The starting design is a 113-residue nanobody modelled against microtubule-associated proteins 1A/1B light chain 3C-like from Batoidea, the rays.

Target sequence: MAVVHRGQAQRFKHRKPFAARKGESTLIRSKYPQKVPVIVERYPGEVYLSSLERTKYLVPQDVIMGHFNAIIRSRLALTSSQTIYLVVKNRSLTNMSVTIGEVDQEFKDSDGFLYISYASQEMFGAS

Starting nanobody: EVQLVESGGGVVQPGGSLRLSCVASRITYSLKVVAWYRQTPGNQRDWLATIDSSGSTMYADSVKGRFTVSRDNAKNTVYLQMNSLRPEDTALYYCRDVEYDYWGQGTLVTVSS

This is the structural model for those sequences.
Amino acid sequence: MAVVHRGQAQRFKHRKPFAARKGESTLIRSKYPQKVPVIVERYPGEVYLSSLERTKYLVPQDVIMGHFNAIIRSRLALTSSQTIYLVVKNRSLTNMSVTIGEVDQEFKDSDGFLYISYASQEMFGAS
Amino acid sequence: EVQLVESGGGVVQPGGSLRLSCVASRITYSLKVVAWYRQTPGNQRDWLATIDSSGSTMYADSVKGRFTVSRDNAKNTVYLQMNSLRPEDTALYYCRDVEYDYWGQGTLVTVSS
Repeated sequence: MAVVHRGQAQRFKHRKPFAARKGESTLIRSKYPQKVPVIVERYPGEVYLSSLERTKYLVPQDVIMGHFNAIIRSRLALTSSQTIYLVVKNRSLTNMSVTIGEVDQEFKDSDGFLYISYASQEMFGAS
Repeated sequence: EVQLVESGGGVVQPGGSLRLSCVASRITYSLKVVAWYRQTPGNQRDWLATIDSSGSTMYADSVKGRFTVSRDNAKNTVYLQMNSLRPEDTALYYCRDVEYDYWGQGTLVTVSS
């Protein structure tokens, strides 16, 4: 049996079983009710952007998606000419003024984490 | 624990200008993504502007064209240049490290005729 190693980080859902993820998110949300536990990962098939060193973020509910975009850009050390798109449930977020708390209300996973991917190209653009 | 420190607030006439500064309390902490907010009594803090470590900026519609956020990475300092100030800009101004949720104590800006 051959194992192919590509140097890509394992996804959070593949590293931990559901019960462990649900238990963790429940504890985090109980301890920090004004924050959202977010899993941030590279969009599947993304080839231009690097993987983040940290995938788990605890984000205050009032942070708008434009701020979160800026945090991810900073962690990726992107230049001002580089653009990223945040993707939730395979849809690029276009309204950067919505809060992380609003996104969480709509898109929180059944395991209690909010999953956000980043990509170099808009996934559901009009063209 | 890191605290942010705002300075540069004061009293100005309508149409005047002020430049606010934001630094970290620890010399070893490099500012990354910094946002400016303001707050009037009885209201929530309103977001105004954000600058990331690459120098990319975002502005609330209410201050576009009048306020400019900038940074000097050699001094580890973020600035908010406020021009064409109006009485409605009177508020306590805060900077925030958005990633770690560090705040300053605020600096008061008063715009009065």

The nanobody sits across a target helix and its flanking loops. With each chain numbered sequentially rather than by an antibody scheme, binder residues V33, W47, T50, M58 and V98 cover the helix around target G66, H67, A70 and I71. Binder D52, R96 and E99 form salt bridges with target R73, D62 and R75, respectively.

Nothing here is measured experimentally: the structures and binding effects are all computed predictions. Each mutant is compared with the parent, meaning the best design so far, and every swap is in the nanobody.

Q: What happens when T50V replaces a hydroxyl with a methyl group in CDR2?

A: The mutant is expected to be a stronger binder. Threonine both rests against target H67 and hydrogen-bonds to it, whereas valine keeps only the packing. Binder W47 also loses its hydrogen bond to that histidine, and binder V98 its contact with it, but binder D52 now meets target A70 and binder M58 reaches target M96. A small nonpolar group may suit this site well enough to outweigh the lost bonds. T50V is carried forward.

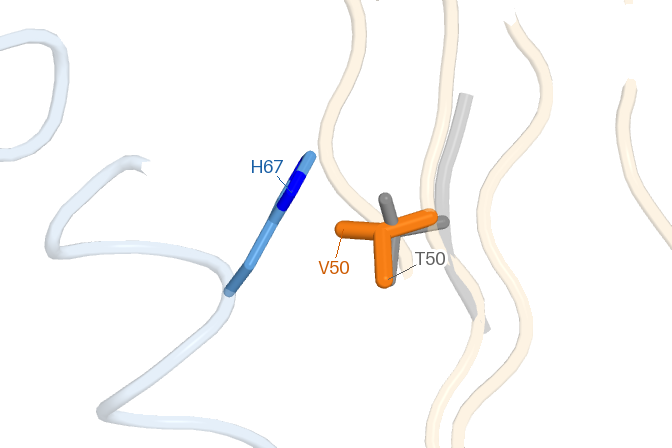
T50V beside target H67, with the old side chain in gray, the new one in orange and the target in blue. Each close-up shows one of several predicted models, with close polar atoms joined by dashes; only those that persist from model to model count as bonds in the text.

Q: How does R96I, in CDR3, affect the design?

A: It is predicted to diminish binding sharply. The parent's arginine pairs with D62 in a target loop, which the shorter, uncharged isoleucine cannot do. The mutant has no reliable modelled placement, so blaming the missing salt bridge is an inference. R96 stays.

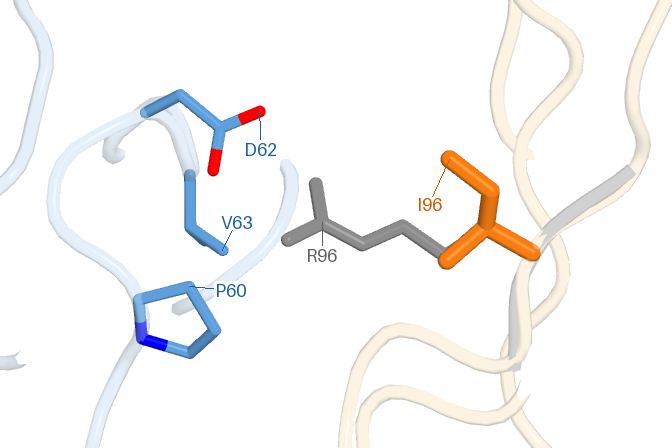
R96I overlaid on the parent's pose, with target P60, D62 and V63.

Q: What about trading a CDR3 aromatic ring for a flexible chain with Y100M?

A: Predicted binding is about the same. Tyrosine hydrogen-bonds to target R75, while methionine makes no lasting contact with the target. That bond appears dispensable, perhaps because binder E99 already engages the same arginine. The parent keeps Y100.

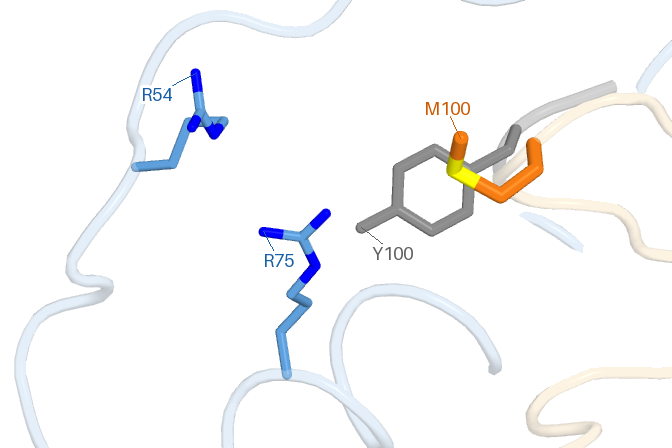
Y100M with target R54 and R75.

Q: Does K32R, exchanging one positive residue for another in CDR1, make a difference?

A: The swap leaves expected binding essentially unchanged. Lysine only grazes target S74, and arginine finds no consistent partner. With the charge preserved and little contact to lose, the two seem interchangeable here, and K32 remains.

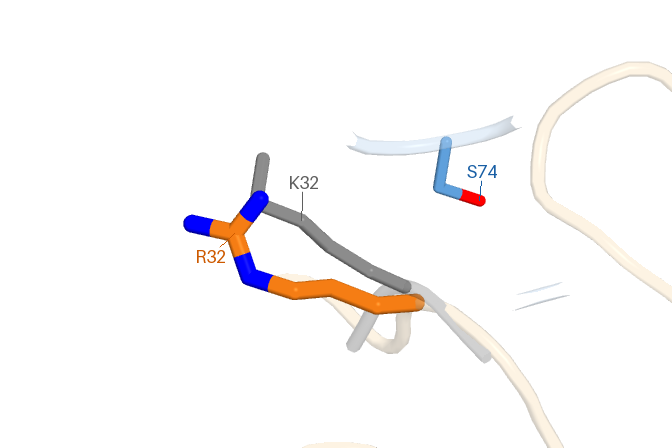
K32R near target S74.

Q: What comes of adding a methyl group in CDR2 with S53T?

A: This mutant is on a par with the parent as a predicted binder. Serine and threonine each carry a hydroxyl, and each hydrogen-bonds to S74 on the target helix. The extra methyl seems to be accommodated without adding anything, and the swap is not kept.

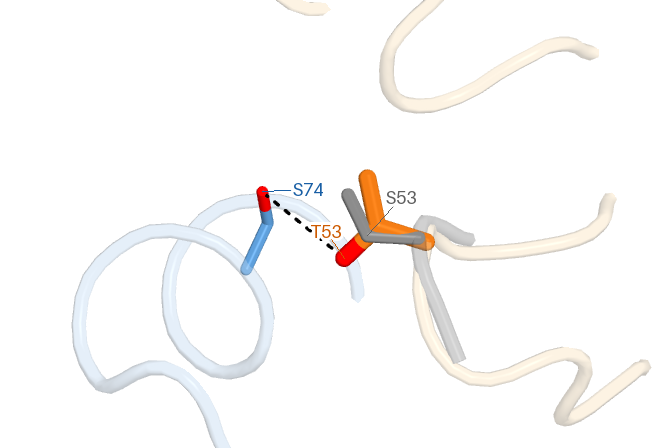
S53T next to target S74.

Q: One position along, how does S54K fare?

A: It gives a poorer predicted binder. The small serine lies against target T79 and S80, in the loop after the helix, but with lysine the docking becomes uncertain. A long side chain may crowd that loop, or its charge may be unwelcome near target R73. The parent retains S54.

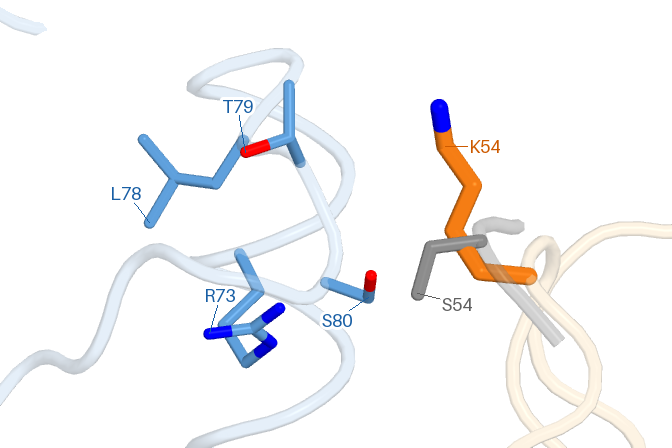
S54K among target R73, L78, T79 and S80.

Q: What if V33Y puts an aromatic ring in CDR1?

A: The mutant is expected to be a much weaker binder. Valine fits against target A70 and I71, a nonpolar patch on the helix. No dependable arrangement emerges for the tyrosine mutant, plausibly because the two proteins approach too closely here to admit a ring. V33 is kept.

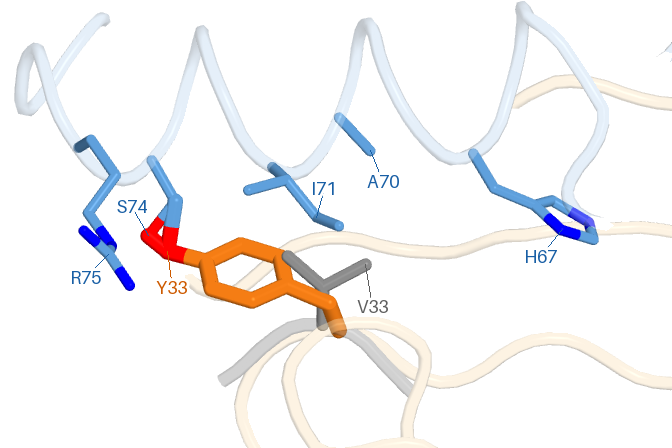
V33Y facing target H67, A70, I71, S74 and R75.

Q: How does a small polar residue do in CDR3, as in R96S?

A: Predicted binding is greatly diminished. Serine can form hydrogen bonds, but it has neither the reach nor the charge behind arginine's salt bridge to target D62, and the complex cannot be modelled with confidence. Polarity alone is apparently no substitute, so the parent stands.

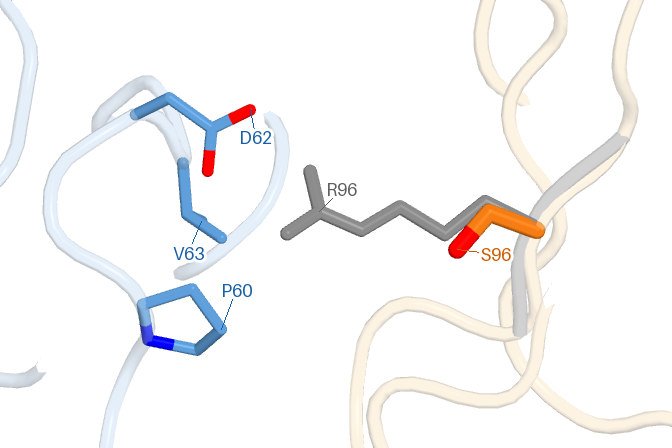
R96S superimposed on the parent's pose, near target P60, D62 and V63.

Q: And what does R96A do at the same position?

A: It makes a far poorer predicted binder. Alanine offers target D62 no charged partner, and the mutant's position on the target is unresolved. Since small side chains suffer as isoleucine does, the loss of arginine is a likelier cause than crowding by its replacement. The swap is dropped.

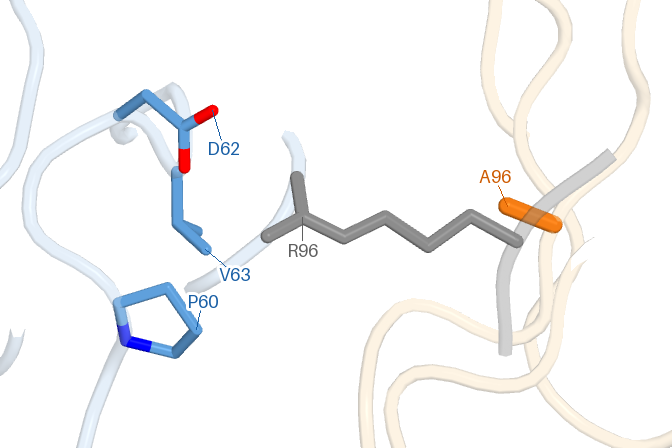
R96A with target P60, D62 and V63.

Q: What follows from reversing a CDR1 charge with K32D?

A: The swap is predicted to diminish binding. Lysine's only contact is a light brush with target S74, yet the aspartate mutant has no well-defined docking. The contacts do not explain this. Given that arginine is tolerated, length or positive charge may matter indirectly, perhaps through the loop's shape. K32 stays.

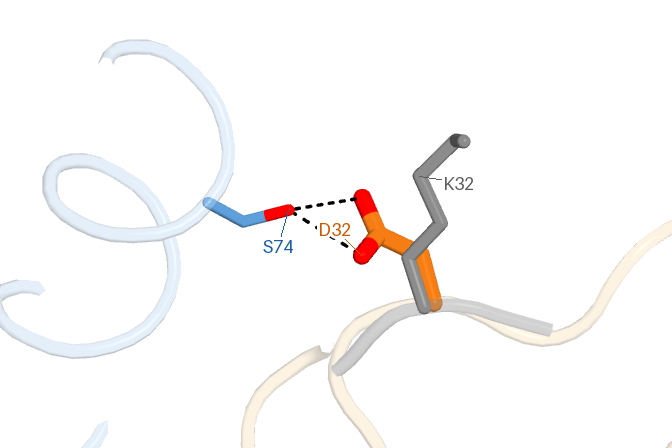
K32D alongside target S74.

Q: D101E lengthens an acidic CDR3 side chain by one carbon; what is the effect?

A: A much weaker binder is expected. Aspartate lies against target P60, whereas the glutamate mutant cannot be placed reliably. One possibility is that the extra length pushes a charge toward the nonpolar surface of target P60 and V63, where it would shed water without compensation. The parent is unchanged.

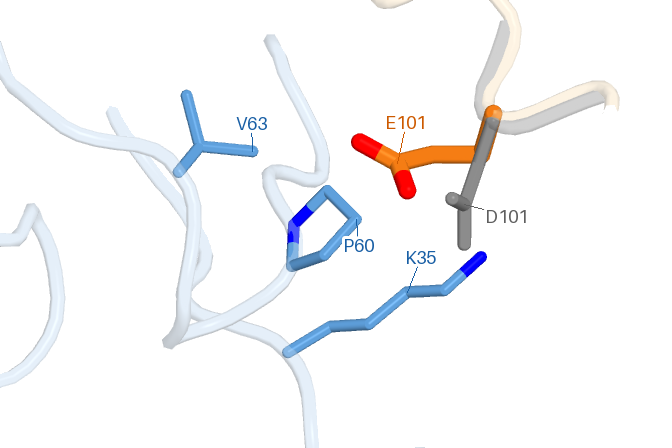
D101E overlaid on the parent's pose, with target K35, P60 and V63.

Q: How does the design respond to V98L, a larger aliphatic residue in CDR3?

A: The swap is predicted to boost binding. In the parent, valine touches target V63 and I71. Leucine keeps I71 and exchanges V63 for H67, spanning two residues one turn apart on the target helix. Binder E99 stops packing against target I71, but leucine's reach may give a snugger fit overall. V98L joins T50V in the parent.

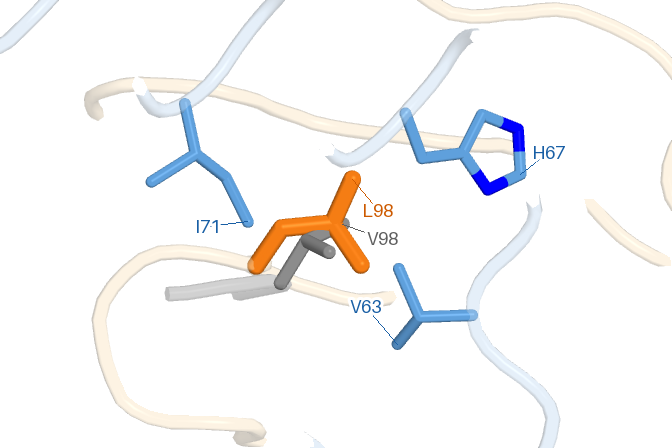
V98L with target V63, H67 and I71.

Q: Back in CDR2, what does a larger side chain do in V50Y?

A: The result is a far poorer predicted binder. Valine sits directly against target H67, in the middle of the interface, and with tyrosine no trustworthy bound arrangement appears. The ring probably needs more room than the helix leaves, much as at binder position 33. V50 is retained.

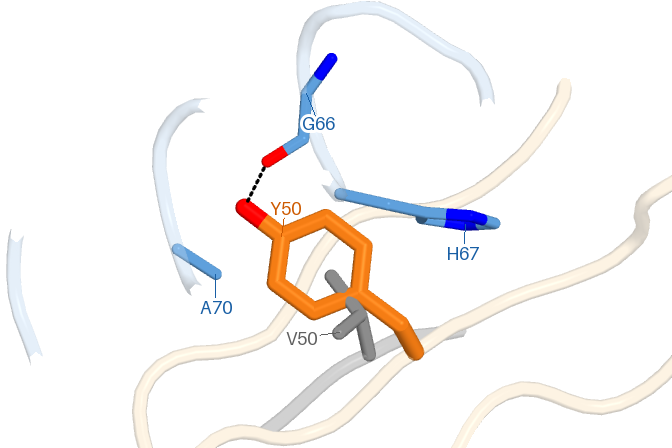
V50Y opposite target G66, H67 and A70.

Q: What if V50T restores the original threonine, now that binder L98 is present?

A: This mutant is expected to bind more weakly. Threonine still packs against target H67, and both it and binder W47 regain hydrogen bonds to that residue, while binder E99 adds packing with target R75. However, binder D52 loses contact with target A70, and binder S56 loses a hydrogen bond to target R73. Valine is thus favored in both backgrounds, possibly because it lets the rest of CDR2 seat better, and it stays.

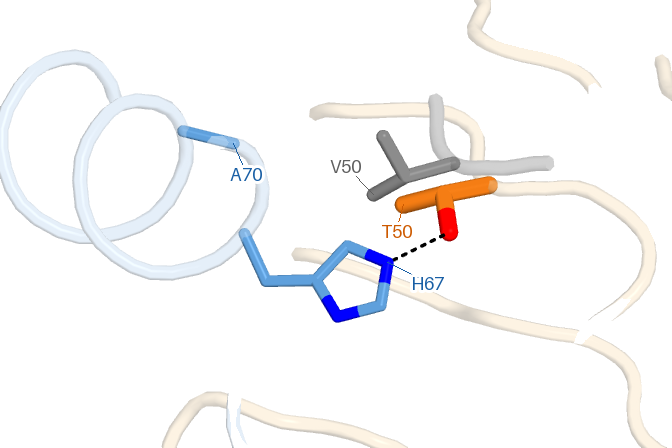
V50T beside target H67 and A70.

Q: What happens when R96G removes a CDR3 side chain altogether?

A: Binding is predicted to diminish steeply. Glycine leaves nothing to pair with target D62 and may also loosen the backbone, and the modelled docking is unreliable. Isoleucine, serine, alanine and glycine all lack arginine's positive charge and all carry a large penalty, which points to the salt bridge as an anchor. R96 remains.

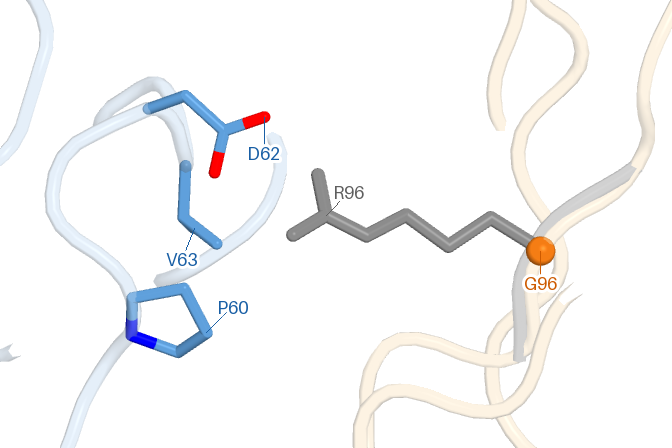
R96G set onto the parent's pose, with target P60, D62 and V63.

Q: How does E99V, from acidic to nonpolar in CDR3, turn out?

A: It is a poorer predicted binder. Glutamate's salt bridge to target R75 gives way to a backbone hydrogen bond with the same residue, and binder D101 loses its contact with target P60. The new bond seems an incomplete replacement for the charge pair, and the parent keeps E99.

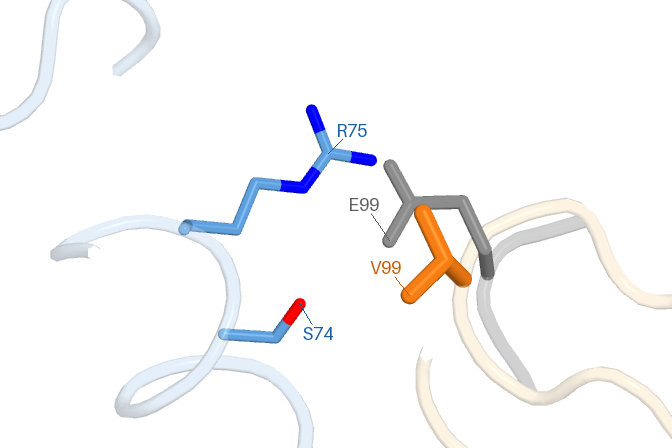
E99V near target S74 and R75.

Q: What about the opposite kind of swap next door, L98E?

A: The mutant is expected to be a far weaker binder. Leucine covers target H67 and I71, while glutamate leaves the binding arrangement in doubt. Pressing a carboxylate against an isoleucine is likely to be costly, which fits the better showing of both valine and leucine here. L98 stays.

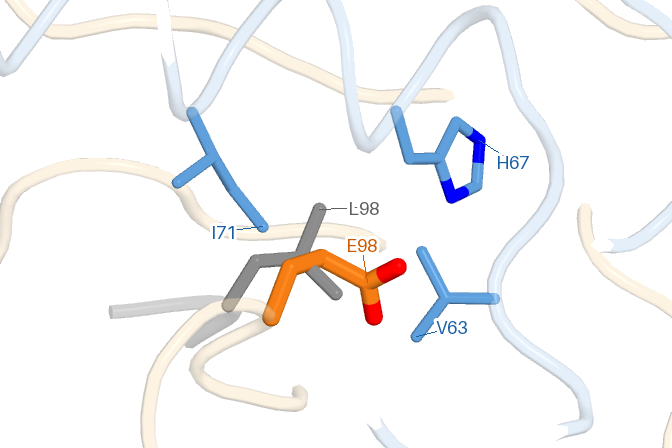
L98E among target V63, H67 and I71.

Q: What does trimming a CDR3 side chain to a methyl group do in E99A?

A: It is predicted to diminish binding by a wide margin. The salt bridge to target R75 disappears, and alanine makes only glancing contact with that residue. The valine mutant at least has a backbone hydrogen bond there, which may account for its milder loss. Glutamate remains in the parent.

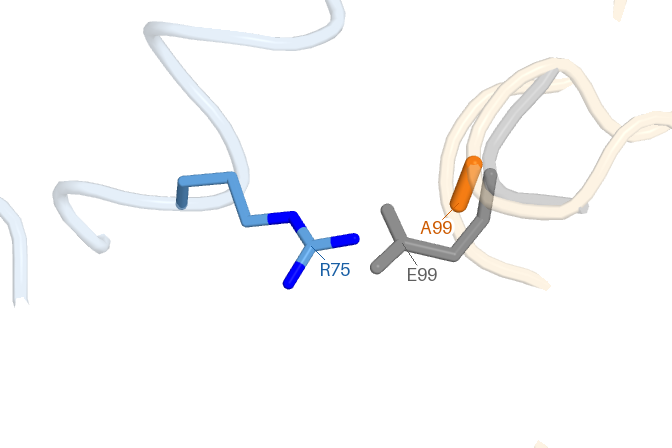
E99A next to target R75.

Q: What happens when D101F exchanges an acid for an aromatic ring in CDR3?

A: The mutant is a better predicted binder. Aspartate touches only target P60, whereas phenylalanine keeps that contact and adds target V63 and I71. These form a nonpolar patch that a ring can plausibly cover more favorably than either aspartate or glutamate. D101F is carried forward.

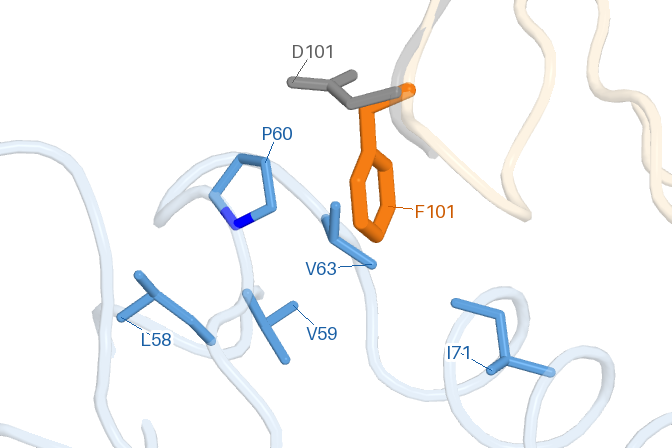
D101F with target L58, V59, P60, V63 and I71.

The best design overall is T50V+V98L+D101F. It is expected to be a much stronger binder than the starting nanobody, although confidence in its modelled interface is only moderate.

Final nanobody: EVQLVESGGGVVQPGGSLRLSCVASRITYSLKVVAWYRQTPGNQRDWLAVIDSSGSTMYADSVKGRFTVSRDNAKNTVYLQMNSLRPEDTALYYCRDLEYFYWGQGTLVTVSS

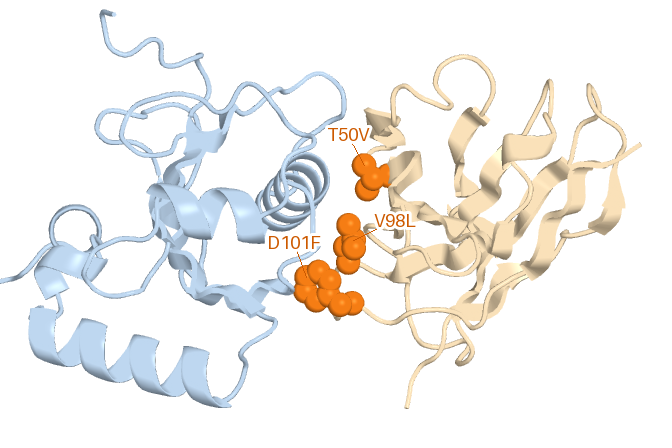
The whole final complex, with the target in pale blue, the nanobody in pale orange and the side chains of T50V+V98L+D101F as orange spheres.

Against this target, the predictions favor a nonpolar center with side chains sized to the space available. Valine suits binder positions 33 and 50, opposite target A70 and H67. Leucine at binder position 98 spans target H67 and I71, and phenylalanine at 101 covers target P60, V63 and I71. The nanobody's framework residues Y37 and W47 also meet target H67 in the final model, though no swap tests them.

Around that center, the predictions favor complementary charges: binder R96 for target D62 and binder E99 for target R75. Binder D52 pairs with target R73 as well, but its contribution is untested. Binder positions 32, 53 and 100 accept arginine, threonine and methionine, respectively, with no predicted gain. The changes to avoid in the binder are tyrosine at 33 or 50, a return to threonine at 50, lysine in place of the small serine at 54, acidic residues at 32, 98 or 101, and giving up the salt bridge at either 96 or 99.